# A minibinder for a Lactobacillus helveticus transposase-like protein

A glutamate stands out among the mostly hydrophobic residues of this binding site, offering a negative charge on a helix lined with methionine, leucine, alanine and valine. The target is a UPF0236 family transposase-like protein from Lactobacillus helveticus, possibly just one domain of it, and the binder is a 68-residue helical minibinder. Every structure and binding outcome here is a computational prediction, not a measurement.

Target sequence: MESIIADIVKIIKSENNVLAREKALMCYFFDLMGELMKLALEEVDVGLVDETKKQGYQIEKKNKRSVVTVFGEISYWRRRYVCPGRKAKYPLDQLMGYDKYKRYSVLAVKNILQVSAVSTYRNTALAVNTLSSFNISHSQVGK

Starting binder: SLIDSIDKSTKEMGKLSSFENPEEKVAYLAAKIFISRVKNNPDPSEEEKEKAILAHMLFAFFFWLNNQ

The two are predicted to dock like this:
Amino acid sequence: MESIIADIVKIIKSENNVLAREKALMCYFFDLMGELMKLALEEVDVGLVDETKKQGYQIEKKNKRSVVTVFGEISYWRRRYVCPGRKAKYPLDQLMGYDKYKRYSVLAVKNILQVSAVSTYRNTALAVNTLSSFNISHSQVGK
Amino acid sequence: SLIDSIDKSTKEMGKLSSFENPEEKVAYLAAKIFISRVKNNPDPSEEEKEKAILAHMLFAFFFWLNNQ
């Protein structure tokens, strides 16, 4: 599929401003990697079926979950398992160490962008613009 | 080939990783799965090859982040 290369060429041709072009390419890349992370999670979830059944569990249903990743918020489907006398579980969530209510802070996103962009000042400008759009206070959320 | 190169690279990075980061681990496992599907198919689709390449890049991204 040439669509990824074609999408990149389209962005390069349609954006004359250097910073806007770099931001558009970064957003495209992050969206693409977010979709790939979803596919990776769902594939690994399939791979956990046999081991989980050997432990005495049965698949109850698939449930959708959202998590915040370095690429942004993604949604994925994974299996819920049940076993008489035991607590129900999501083996994929256990593998990932995801808490039910865990969210990345604005500071964590800033640190990841700084690591990704440490080599050029252009990436610094992109990070500042990105962090301005993600700046949400934990105290405001808690209220 | 490109697929053979990313397979070799994925394996080498896998030897160097502690896999303490779960995103890195999932990306590694997915890269291995998608690469294997391409290598075991005598006529892989462009989509299958693309998934393998992108999953390798995803693993490489997390590997680089965690070994700064």

That glutamate is the target's E43, which forms a salt bridge with the binder's R37. The rest of binder helix 2 lies along target M37, A40, L41, V44, L95 and M96, while helix 3 covers target I4, M33, L36, M37, V70 and F71. Each trial mutates the best binder so far, called the reference.

## The middle of helix 2 and the start of helix 3

In trial 1, the predicted verdict on A30->P + L54->F is detrimental. In the reference, binder A30 rests against target A40, and binder L54 against target I4 and L36. The variant has no reliable pose, so its contacts cannot be read. Proline lacks the amide hydrogen needed within a helix, and phenylalanine is bulkier than leucine, so either could be responsible.

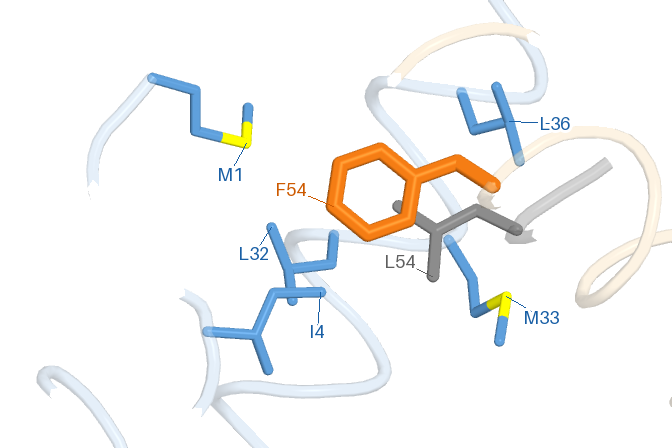
L54->F near target M1, I4, L32, M33 and L36, with the old side chain gray, the new one orange and target residues blue. Dashes in these pictures mark polar contacts in a single prediction; the description keeps to bonds found in a majority of the models.

In trial 2, L54->V alone appears detrimental to predicted binding. Again the model cannot place the binder with confidence. Valine is shorter than leucine and branches at the beta carbon, next to the backbone, so it may both reach target I4 and L36 less well and suit the helix less. The starting binder remains the reference.

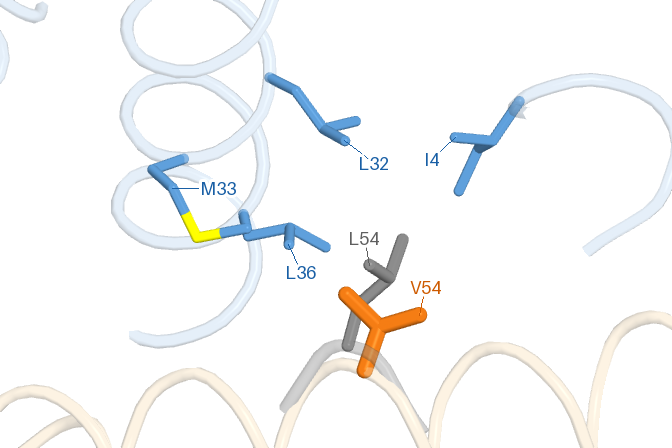
L54->V near target I4, L32, M33 and L36.

In trial 3, the binder carrying E46->D shows essentially no change in predicted affinity from the reference. Neither acid, early in helix 3, keeps a steady contact with the target. The pose does shift: binder E23 gains a hydrogen bond to target S105, while binder F62 leaves target V70. These changes may offset each other, and the mutation is not kept.

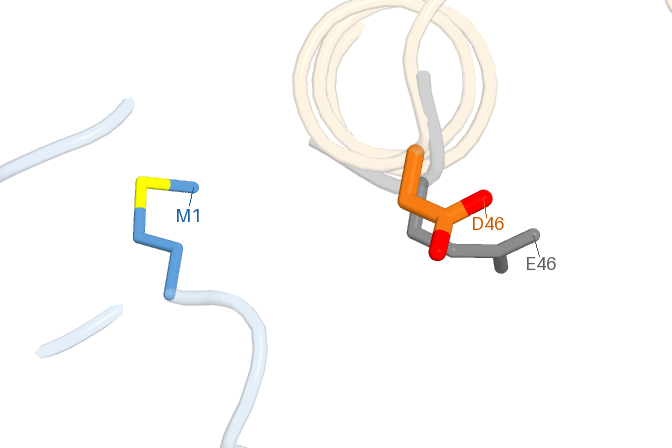
E46->D near target M1.

## Along the paired binding helices

In trial 4, the sequence containing P22->G + M57->F is predicted to bind more tightly. Binder P22, at the start of helix 2, leans on target M96, whereas glycine only grazes L95 and M96. On helix 3, M57 has no steady partner, but phenylalanine reaches target M33. Binder V26 also picks up target V44.

An aromatic ring against methionine's polarizable sulfur is a plausible source of the gain, though removing proline could also let helix 2 settle differently. Neither mutation is tested alone, and both enter the reference.

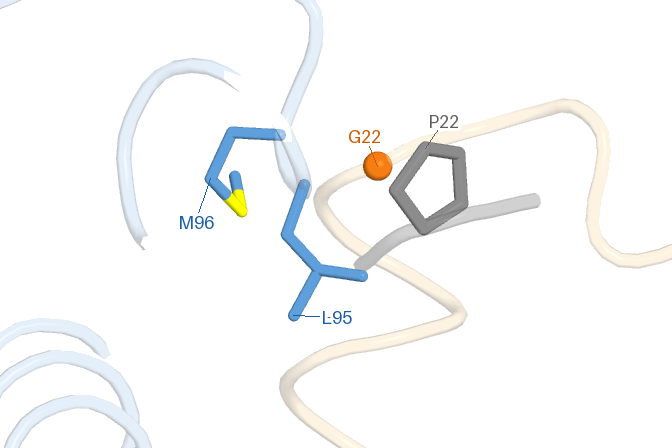
P22->G near target L95 and M96.

In trial 5, the computed verdict on G22->R + L54->M is detrimental. No dependable pose emerges. Arginine brings a long, charged side chain to where glycine skims the hydrophobic target residues L95 and M96. Methionine is more flexible than the leucine that meets target I4 and L36. Either could cost binding, and the reference stands.

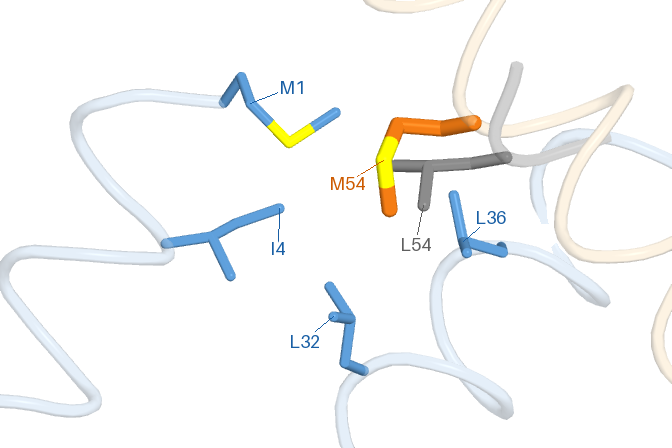
L54->M near target M1, I4, L32 and L36.

In trial 6, V26->Y appears strongly detrimental to predicted binding. Binder V26 nestles among target M37, A40, L41, V44 and M96, in the hydrophobic heart of the site. With tyrosine there, the model finds no convincing pose. The likely explanation is that a space suited to valine cannot hold a large ring with a polar hydroxyl.

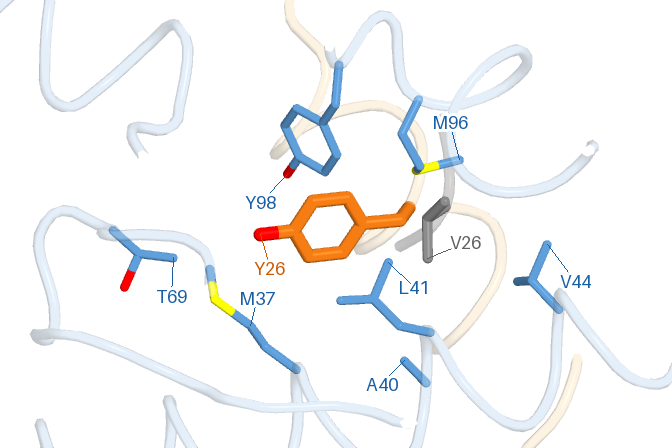
V26->Y among target M37, A40, L41, V44, T69, M96 and Y98.

In trial 7, the binder carrying F34->Y shows about the same predicted affinity as the reference. Binder F34, farther along helix 2, now lies against target L39 and E43. Tyrosine keeps the E43 contact and trades the L39 packing for a hydrogen bond to that residue's backbone. A new hydrogen bond need not be a net gain, since both partners give up bonds to water. Phenylalanine stays.

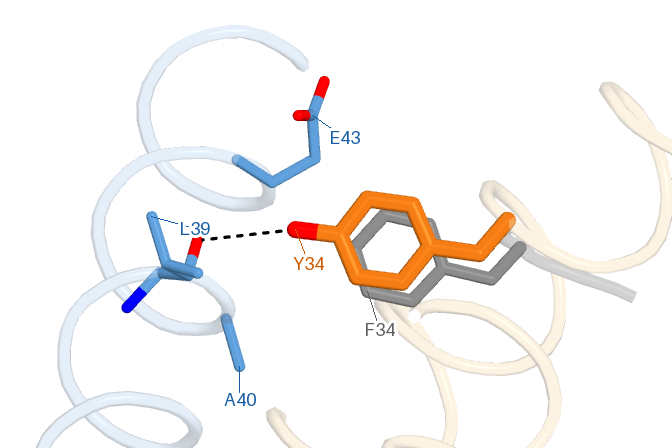
F34->Y near target L39, A40 and E43.

## The edges of the interface

In trial 8, the sequence containing L29->W + N66->W is predicted to bind about as tightly as the reference. Binder L29 on helix 2 touches target V44, and tryptophan extends that contact to G47, L48 and L95. At the end of helix 3, N66 only brushes target L107, while tryptophan settles against it. The larger footprint brings no clear benefit, which the contacts do not explain, and neither mutation is kept.

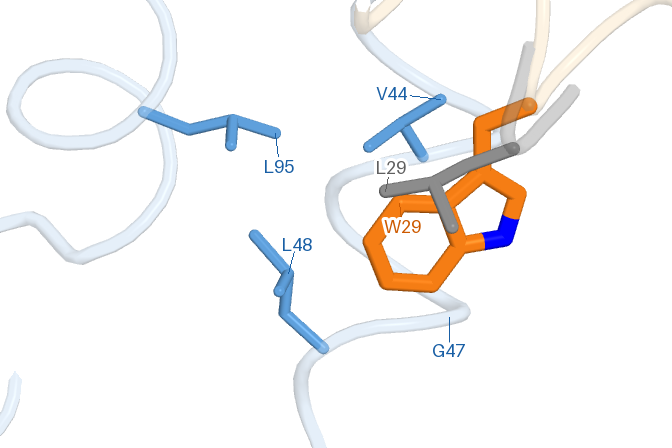
L29->W near target V44, G47, L48 and L95.

In trial 9, the predicted verdict on L54->Y + W64->I is inconsequential. Tyrosine preserves leucine's packing against target I4 and L36 and adds a hydrogen bond to the backbone of target M1. Binder position 64 has no steady target contact with either side chain. Position 54 therefore seems able to hold a ring, which cautions against blaming bulk alone in trial 1. The reference is unchanged.

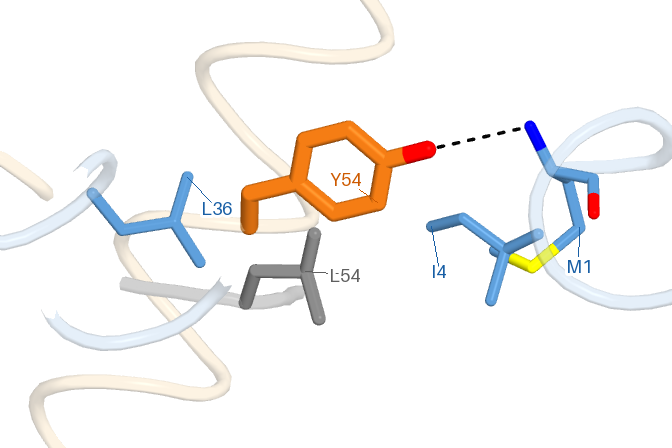
L54->Y near target M1, I4 and L36.

## Helix 1, away from the target

In trial 10, S9->E appears beneficial to predicted binding. Neither serine nor glutamate at this helix 1 position holds a contact with the target, so the interface offers no explanation. Glutamate favors helices more than serine does and adds negative charge, either of which might help indirectly. E9 joins the reference.

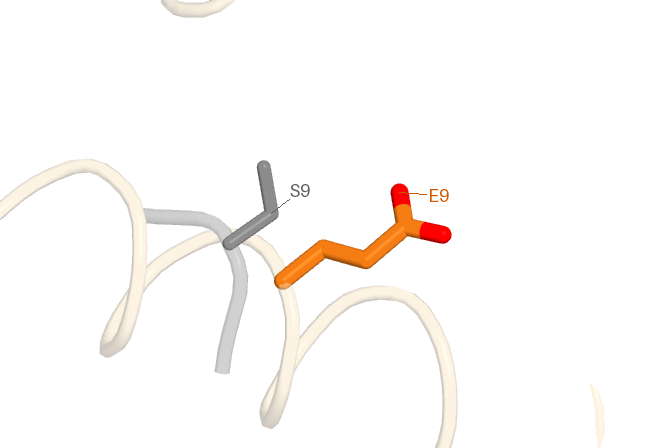
S9->E, with no target residue close enough to be drawn.

## The hydrophobic face around target L36 and A40

In trial 11, the binder carrying L54->I shows a large loss of predicted affinity relative to the reference. Isoleucine still meets target I4 and L36, but binder K51 loses target L39, and binder F57 loses target F29. Isoleucine and leucine are isomers, so shape probably matters more than volume here. As with valine, beta branching may disturb how helix 3 sits. Leucine stays.

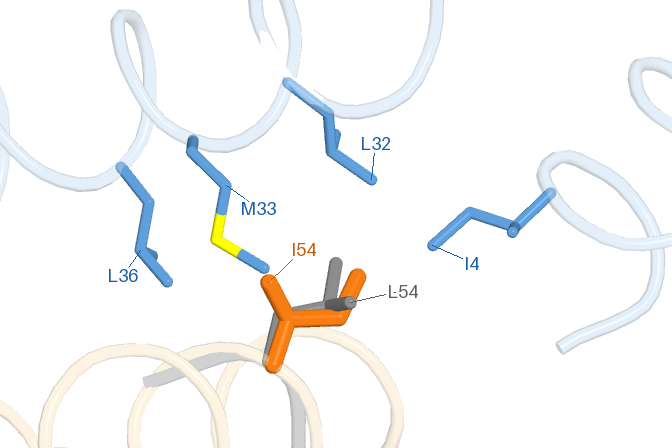
L54->I near target I4, L32, M33 and L36, with the old binder laid onto the new pose.

In trial 12, the sequence containing V26->M + L58->F is predicted to bind far more loosely. Methionine keeps all of valine's target partners. On helix 3, phenylalanine keeps leucine's contacts with target L36, M37 and F71 and adds M33.

The pose shifts, however. Binder E23 gains a hydrogen bond to target S105 and binder F62 reaches target L107, while binder I33 loses target E43, and binder F34 and K51 both lose target L39. Extra bulk at the center may lever the binder out of position, although the two mutations cannot be separated. Both are dropped.

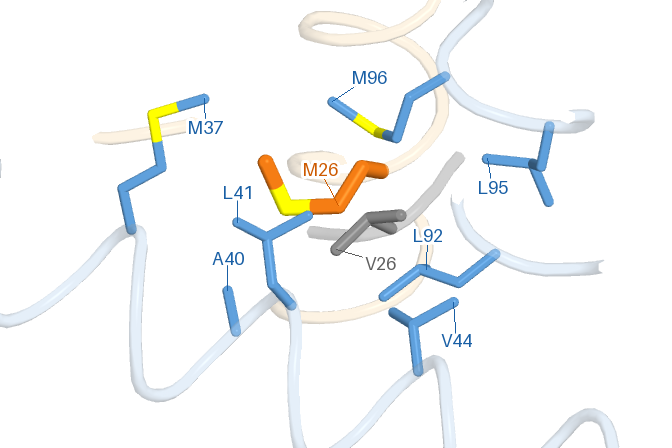
V26->M among target M37, A40, L41, V44, L92, L95 and M96.

In trial 13, the computed verdict on A30->I is strongly detrimental. Binder A30 faces target A40, and the isoleucine variant yields no trustworthy pose. Facing alanines let helices approach closely, so a bigger, branched side chain probably holds them apart. This also fits the loss with proline in trial 1, although that trial changes another position too. Alanine stays.

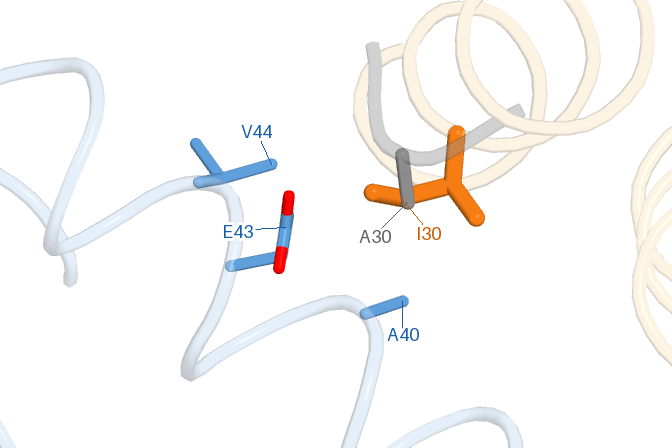
A30->I near target A40, E43 and V44.

## Around target F71, L107 and E43

In trial 14, F62->L appears beneficial to predicted binding. Binder F62, late in helix 3, contacts target M37 and F71, while leucine keeps only F71. Meanwhile, binder E23 gains hydrogen bonds to target Y98 and S105. The smaller side chain may let this end of the binder seat more comfortably. The S105 bond is unlikely to be the whole reason, since it also appears in trials 3 and 12 without a gain. L62 is carried forward.

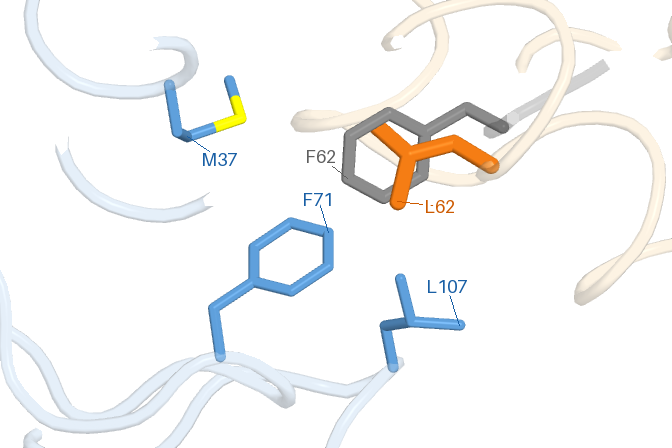
F62->L near target M37, F71 and L107.

In trial 15, the binder carrying E24->V + F34->W shows a gain in predicted affinity over the reference. Binder E24, early in helix 2, has no steady target contact, and valine just skims target L107. Tryptophan keeps phenylalanine's contacts with target L39 and E43, spreads onto L36 and A40, and forms a hydrogen bond to E43. Elsewhere, binder E23 loses its bond to target Y98, binder L54 leaves target L36, and binder F61 leaves target M33.

Tryptophan's indole suits this spot, offering a broad hydrophobic face and an NH donor for the glutamate. Unlike tyrosine in trial 7, it adds a hydrogen bond while extending the packing. It is the likelier contributor, but V24 may share the credit, and both enter the reference.

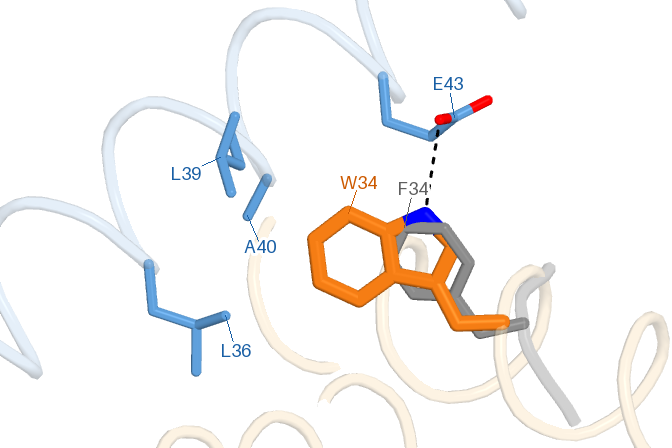
F34->W near target L36, L39, A40 and E43.

## The target's amino terminus

In trial 16, the sequence containing E50->D is predicted to bind with much the same tightness. Binder E50 on helix 3 lies against target I4. The shorter aspartate instead touches target M1 and hydrogen bonds to its backbone. This looks like an even exchange of peripheral contacts, and glutamate stays.

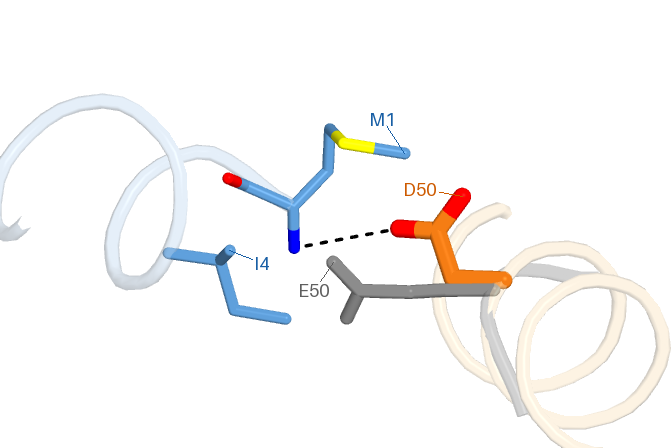
E50->D near target M1 and I4.

## The whole interface

The best design is the reference from trial 15, carrying S9->E + P22->G + E24->V + F34->W + M57->F + F62->L. It is predicted to bind far better than the starting binder, and its interface is modelled with confidence.

Final binder: SLIDSIDKETKEMGKLSSFENGEVKVAYLAAKIWISRVKNNPDPSEEEKEKAILAHFLFAFLFWLNNQ

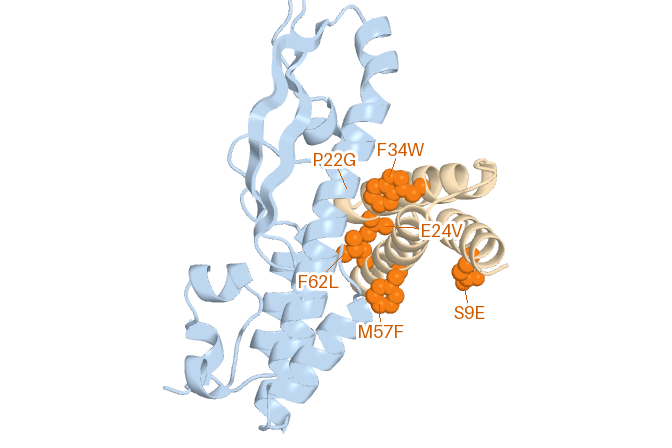
The final complex, with the target pale blue, the binder pale orange and side chains that differ from the start as orange spheres.

The predictions favor compact side chains at the center of binder helix 2: valine at 26, amid target M37, A40, L41, V44 and M96, and alanine at 30, opposite target A40. Target E43 is served by a salt bridge from binder R37 and a large aromatic donor at 34, with tryptophan in the best design. Binder E23 supplies a polar contact to target S105.

On helix 3, the favored design places F57 against target M33, L58 against target M33, L36, M37 and F71, and F61 against target F71. Leucine is preferred to phenylalanine at 62, beside target F71 and L107. Beyond it, binder L65 meets target V70 and N111, while N66 and Q68 make backbone hydrogen bonds with target K110. Leucine remains the choice at 54, even though it has no steady target contact in the final model, and glutamate is favored at 9.

The predictions argue against enlarging positions 26 and 30 or putting beta-branched residues at 54. They give little reason to add bulk or hydrogen bonds at the rim merely to make more contact.